Client: How does a binder cover exposed aromatic rings while also satisfying the positive charges beside them? That is the problem on this YdhG-like domain-containing protein from Chryseobacterium.

The target is: MNPIQEYFYRIDEPARSTLLFLRKKILESDPENITETLSFGLPFFKFKKKMLCYLYYSKKHKKHYISFYHGDRLDHPLLISEGRKKFKILLIDENEDLPVELILSLIMEVKKHIKF

My starting nanobody is: QVQLVESGGGLVQAGGSLRLSCAASGLTFSDYIMAWFRRAPGKEREFVAAINLDDGRTYYADSVKGRFTISRDHAKNTVSLQMNSLRPEDTAVYYCAASDDPDFLESAEPGNSSYWGQGTRVTVSA

Predicted structure:
Amino acid sequence: MNPIQEYFYRIDEPARSTLLFLRKKILESDPENITETLSFGLPFFKFKKKMLCYLYYSKKHKKHYISFYHGDRLDHPLLISEGRKKFKILLIDENEDLPVELILSLIMEVKKHIKF
Amino acid sequence: QVQLVESGGGLVQAGGSLRLSCAASGLTFSDYIMAWFRRAPGKEREFVAAINLDDGRTYYADSVKGRFTISRDHAKNTVSLQMNSLRPEDTAVYYCAASDDPDFLESAEPGNSSYWGQGTRVTVSA
Repeated sequence: MNPIQEYFYRIDEPARSTLLFLRKKILESDPENITETLSFGLPFFKFKKKMLCYLYYSKKHKKHYISFYHGDRLDHPLLISEGRKKFKILLIDENEDLPVELILSLIMEVKKHIKF
Repeated sequence: QVQLVESGGGLVQAGGSLRLSCAASGLTFSDYIMAWFRRAPGKEREFVAAINLDDGRTYYADSVKGRFTISRDHAKNTVSLQMNSLRPEDTAVYYCAASDDPDFLESAEPGNSSYWGQGTRVTVSA
């Protein structure tokens, strides 16, 4: 099992299934240009080798989240900065429907701000 | 109030060893990722090593793997960096940093979500 898969399989259900589904949707949205890496033990997603977003767990909120780079340029009521300068997070409630369309639209917005 | 205080810097000959220490106060130790960064003269701050204080997992820059070891002491609320086989290119000011959010590891940026010490100077002579 590769290290990225091991990260997800250490997570208890129902969060594991939710996060695996999200991972699948992110990769499928742009299979030619989005890649994933394990940076600092965490799944990071990159667009053409540039930072896009990453997944982590917030002990403060007791929820997993997706963090978007260029979050200072994103505007949505569900995004939280909490003092972050370049990132904003979206909390994932494992007991609710995952807002896939919103997440993918935010990823599309991040792509517009990436400079090559 | 959160404070990080580095110690252990100094002058050492190439091939020698130093142990840096970072004492943390004002935070719940296990909630944080702690890391060492360094800034060589005329260069940007760069990542050296990190430890997730919850599970003890460690990460190293390629340039220091096998020579440096990061460790934690929950009883003393300290993180240490054991630096062996030192080289002149290891000369830098070393900074301890802490955050509950891993973004600082990628950006190497001081921010509102991260705390940084004042730095300790390490000089490695040829």

Consultant: All structures and outcomes here are computed predictions, untested by experiment. Numbering is sequential along each chain, with no antibody scheme. Initially, the binder's Phe47, Tyr59 and Leu105 surround target Phe40, and its Pro102 lies against target Leu42, Tyr54 and Tyr56. Binder Asp54 and Asp101 form salt bridges with target Lys59 and Arg84, respectively.

Client: Taking that as the working design, is P110A deleterious to binding?

Consultant: No, it is predicted to be neutral. In CDR3, proline only grazes target Lys85. Alanine contacts target Lys86 and Phe87 and makes a backbone hydrogen bond with Lys86, but these additions bring no evident benefit. Proline stays.

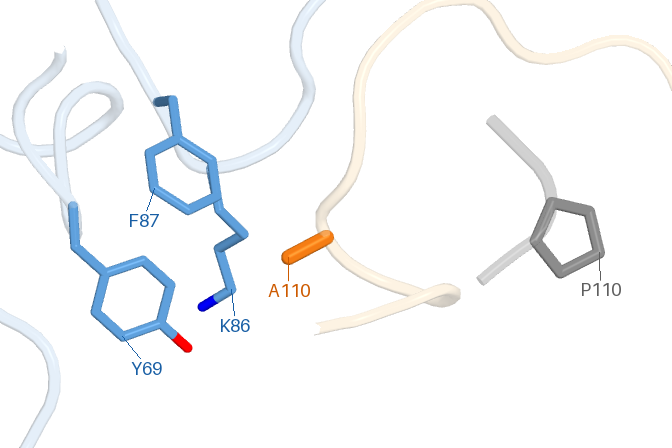
P110A near target Tyr69, Lys86 and Phe87, with the old side chain gray, the new one orange and target residues blue. Here and below, any dashes link polar atoms that lie close in one sampled model; only those that persist from model to model count as bonds in the text.

Client: Would E106V be a gain or a loss?

Consultant: A predicted gain. This CDR3 glutamate contacts target Met51, while valine also reaches Phe44 and Phe87. A branched hydrocarbon probably suits that greasy patch better than a carboxylate, which is costly to remove from water. The working design takes E106V.

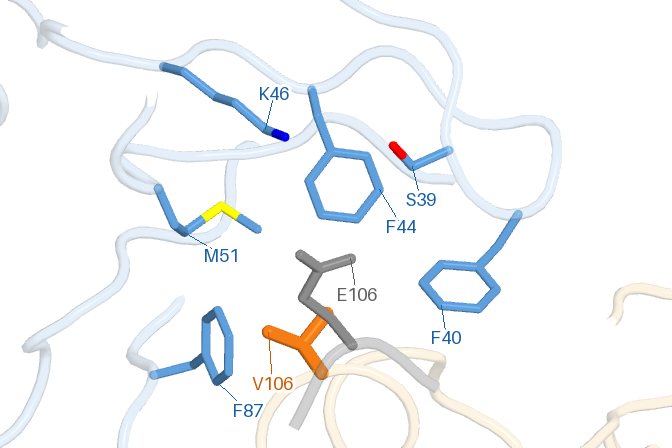
E106V with target Ser39, Phe40, Phe44, Lys46, Met51 and Phe87.

Client: Tell me whether G111D/N112G affects binding.

Consultant: It seems to: predicted binding improves greatly. In CDR3, Gly111 merely brushes target Gly83, whereas aspartate rests against target Arg84 and Lys85 and hydrogen-bonds to the Lys85 backbone. Binder Gly112 gives up asparagine's packing against Gly83 but keeps the backbone bond. Elsewhere, binder Ser113 bonds to Gly83 too, and binder Asp103 gains hydrogen bonds to target Tyr54 and Ser67.

An acid beside a flexible glycine may fit this basic loop well, though the mutant cannot separate their contributions. Both are carried forward.

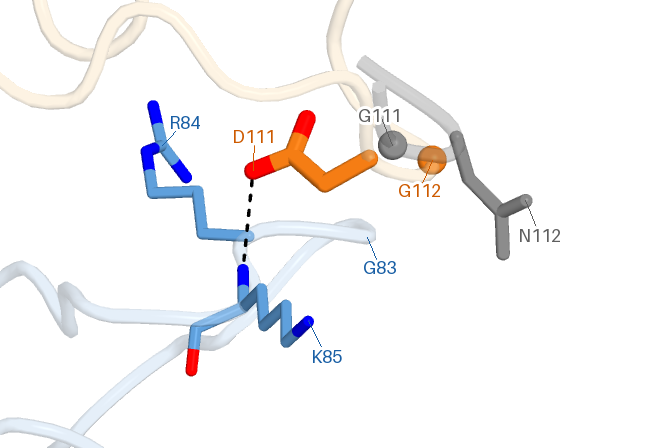
G111D/N112G beside target Gly83, Arg84 and Lys85.

Client: Is D103Y harmful or helpful to the complex?

Consultant: Harmful, the predictions say. Aspartate at this CDR3 position hydrogen-bonds to target Tyr54 and Ser67 and forms a salt bridge with Arg84. Tyrosine lies against target Tyr54, Arg84 and Phe87 without those polar links, and its ring apparently cannot compensate. Aspartate stays.

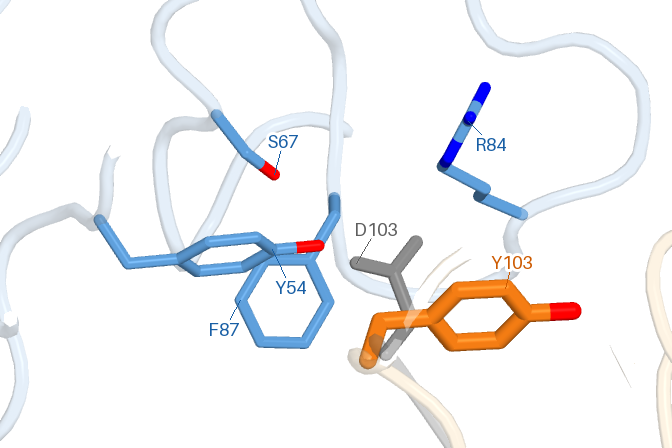
D103Y among target Tyr54, Ser67, Arg84 and Phe87.

Client: How does binding shift, if at all, with S30D?

Consultant: It isn't expected to shift. Both residues hydrogen-bond to target Lys59 through the CDR1 backbone, which may explain why the side chain matters little. The working design keeps serine.

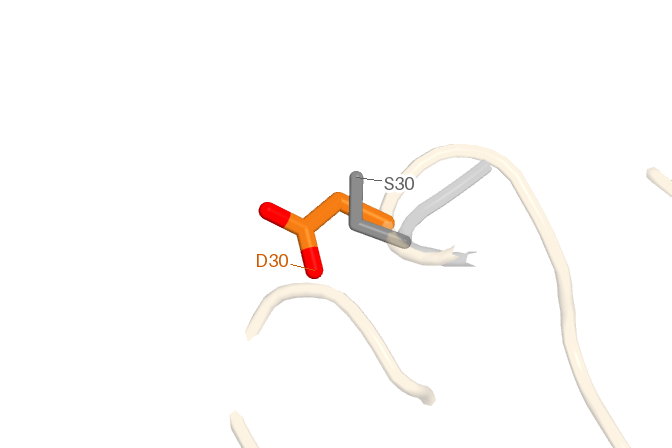
S30D, with no target residue near enough to be drawn.

Client: Is D103I/D111T deleterious?

Consultant: Yes, it is modelled as deleterious. Binder Ile103 touches target Leu42, Phe44, Met51, Tyr54 and Phe87, but forfeits aspartate's hydrogen bonds and salt bridge. Binder Thr111 stays against target Arg84 while losing Lys85. Broader hydrophobic contact seems a poor trade for these polar interactions, although either mutation could be responsible. Neither is kept.

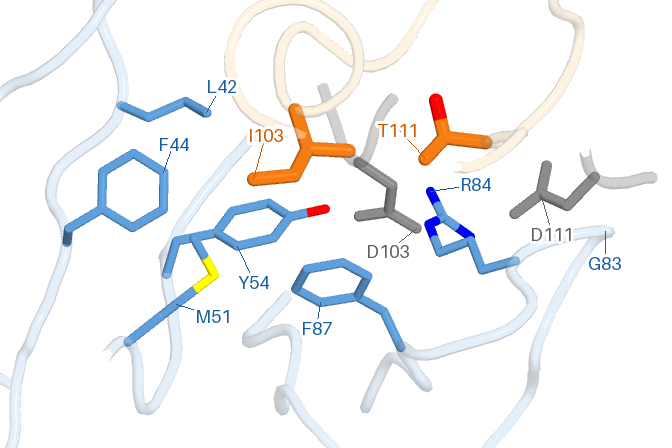
D103I/D111T with target Leu42, Phe44, Met51, Tyr54, Arg84 and Phe87.

Client: Would D111Q be a gain or a loss?

Consultant: A computed loss. Glutamine bonds to the backbones of target Lys85 and Lys86 and reaches Phe87, but leaves Arg84. The bonds from binder Asp103 to target Ser67 and from binder Ser113 to target Gly83 also disappear. A short, charged side chain may seat CDR3 better, and aspartate remains.

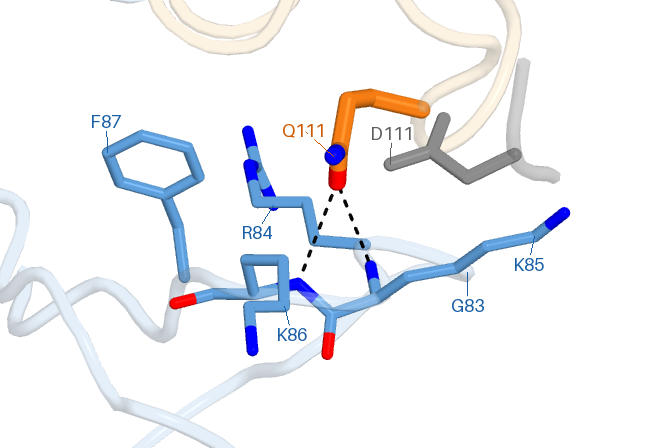
D111Q alongside target Gly83, Arg84, Lys85, Lys86 and Phe87.

Client: Tell me whether G112Y affects binding.

Consultant: It seems to: predicted binding weakens sharply. Glycine's backbone bond to target Gly83 is lost, and tyrosine hardly meets that residue. Neighbouring binder Asp111 also loses its contact with target Arg84 and its bond to Lys85. The bulky ring probably disturbs the close approach of the two loops. Glycine stays.

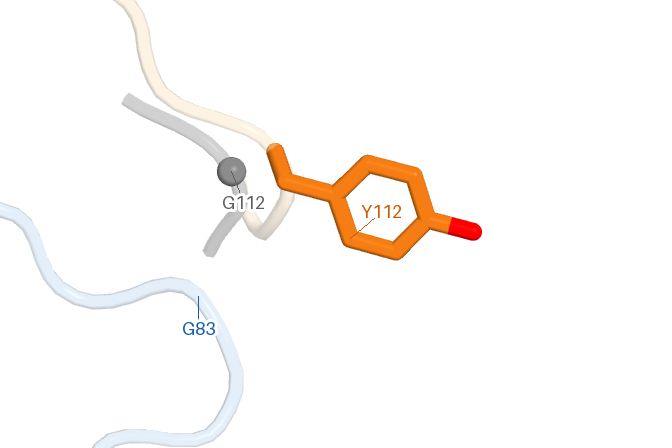
G112Y next to target Gly83.

Client: Is S30N/G112L harmful or helpful?

Consultant: Harmful, by prediction. Binder Asn30 retains the backbone bond to target Lys59, and binder Leu112 retains the one to target Gly83 while adding some packing, so the contacts don't explain the decline. The earlier single mutants make position 112 the likelier cause, perhaps because glycine allows backbone shapes that strain other residues. Both mutations are dropped.

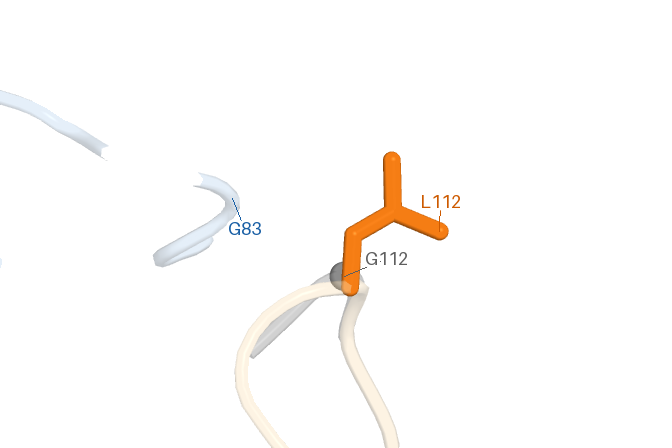
G112L next to target Gly83.

Client: Could you tell me how binding shifts, if at all, with D103T/L105V?

Consultant: Modelled binding shifts steeply downward. Binder Thr103 keeps a hydrogen bond to target Tyr54 and contact with Phe87, but loses Ser67 and the Arg84 salt bridge. Also in CDR3, Val105 touches target Phe40 as leucine does. Removing the charge and shortening the hydrophobic side chain may both contribute. The working design is unchanged.

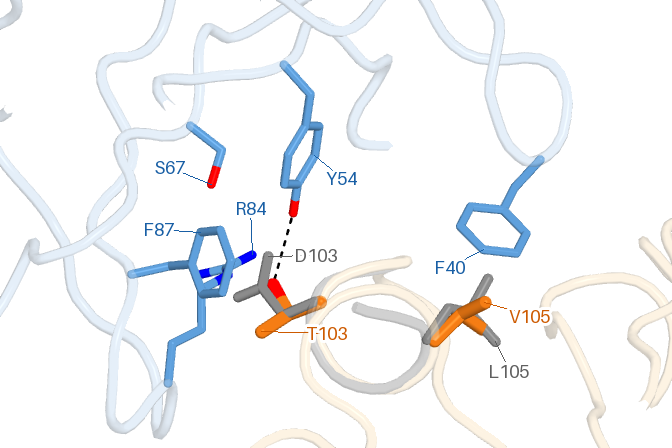
D103T/L105V with target Phe40, Tyr54, Ser67, Arg84 and Phe87.

Client: Is R57K/D111S deleterious?

Consultant: Yes, it is predicted to be. In CDR2, Arg57 sits near the similarly charged target Arg10, while lysine finds no lasting contact. Binder Ser111 still touches target Lys85 but loses the hydrogen bond and the Arg84 contact. Binder Asp103 also loses its salt bridge and side-chain hydrogen bonds, suggesting that the disturbance spreads through CDR3. Neither mutation is retained.

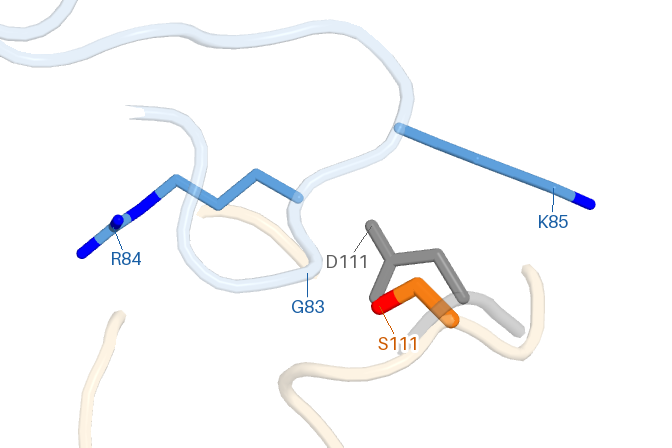
D111S beside target Gly83, Arg84 and Lys85.

Client: Would D103E be a gain or a loss?

Consultant: Neither one, as computed. Glutamate keeps the backbone bond to target Tyr54 and contact with Phe87, though the Ser67 bond and Arg84 salt bridge go. Binder Asp101 gains bonds to target Tyr54 and Tyr65, but it does so with D103Y too. I infer that negative charge here matters more than one particular salt bridge. Aspartate stays.

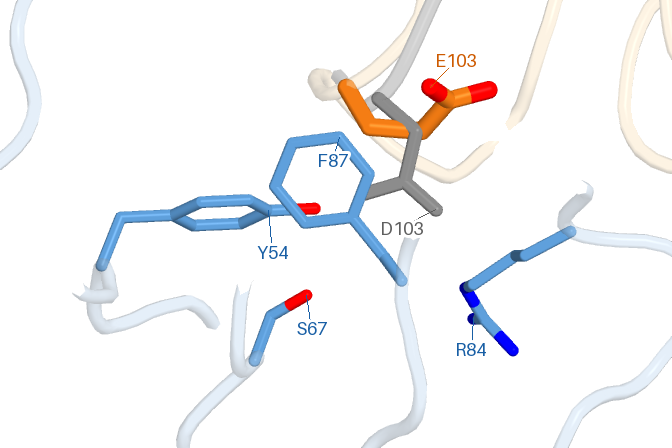
D103E among target Tyr54, Ser67, Arg84 and Phe87.

Client: Tell me whether R57K alone affects binding.

Consultant: It doesn't appear to in the predictions. Here lysine, like arginine, leaves a positive charge near target Arg10. That points to D111S as the probable liability in R57K/D111S. The working design keeps arginine.

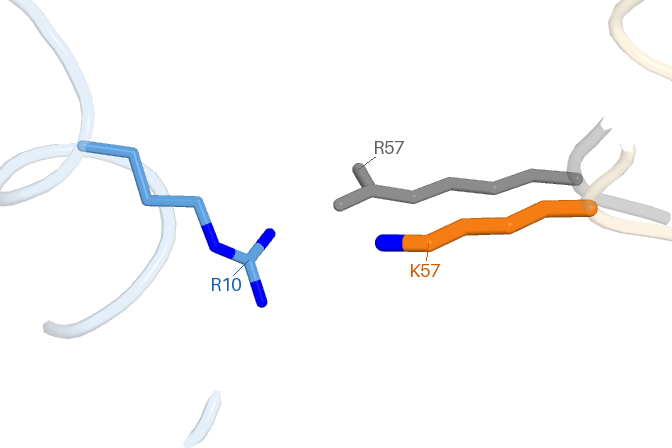
R57K near target Arg10.

Client: Is N52F harmful or helpful?

Consultant: Helpful, as modelled. This CDR2 asparagine scarcely reaches target Tyr56, whereas phenylalanine settles against both Tyr56 and Phe40, plausibly shielding their rings from water. Binder Arg57 also no longer sits close to target Arg10. N52F joins the working design.

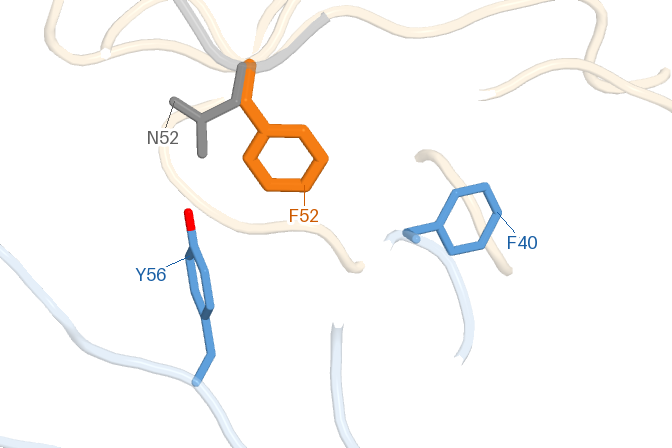
N52F with target Phe40 and Tyr56.

Client: How does binding shift, if at all, with P102L/S107T?

Consultant: Predicted binding shifts upward. In CDR3, Leu102 preserves proline's contacts with target Leu42, Tyr54 and Tyr56, adds Phe44, and hydrogen-bonds to Tyr54 through its own backbone. Binder residue 107 only skims target Phe87 either way. Fuller coverage by leucine is a plausible explanation, but no mutant isolates it. Both are kept.

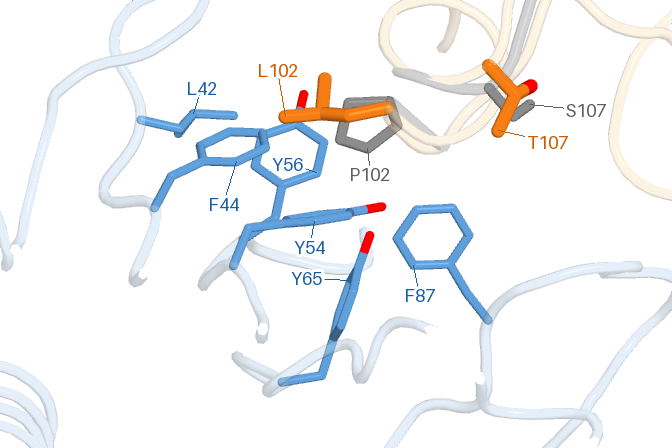
P102L/S107T with target Leu42, Phe44, Tyr54, Tyr56, Tyr65 and Phe87.

Client: Which design ranks best overall?

Consultant: The one carrying N52F/P102L/E106V/S107T/G111D/N112G. Its predicted binding is far better than the starting design's, and its interface is modelled with confidence.

Its sequence is: QVQLVESGGGLVQAGGSLRLSCAASGLTFSDYIMAWFRRAPGKEREFVAAIFLDDGRTYYADSVKGRFTISRDHAKNTVSLQMNSLRPEDTAVYYCAASDDLDFLVTAEPDGSSYWGQGTRVTVSA

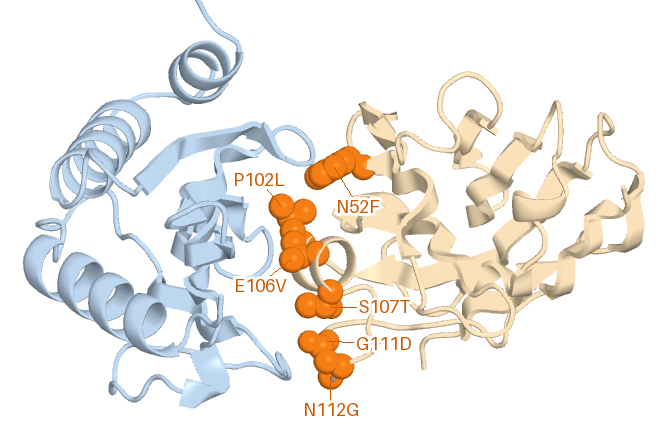
The whole final complex, with the target pale blue, the binder pale orange and side chains that differ from the start as orange spheres.

Client: What does this target want from a binder?

Consultant: The predictions favor hydrophobic cover over the target's aromatic face: binder Phe52 on Phe40, Leu42 and Tyr56; binder Leu102 across Leu42, Phe44, Tyr54 and Tyr56; and binder Val106 on Phe44 and Phe87. The binder's Phe47, Tyr59 and Leu105 also gather around target Phe40.

Beside the basic residues, they favor acids: aspartate or glutamate at binder position 103, and aspartate at 111 against target Arg84 and Lys85. Binder Asp54 and Asp101 supply salt bridges, though no mutant tests them. Glycine is preferred at binder position 112, backbone to backbone with target Gly83, while binder positions 30, 57 and 110 tolerate the single mutations tried.

In the binder, the predictions argue against glutamate at 106, bulk at 112, and neutral replacements for the acids at 103 and 111, even when these offer new contacts.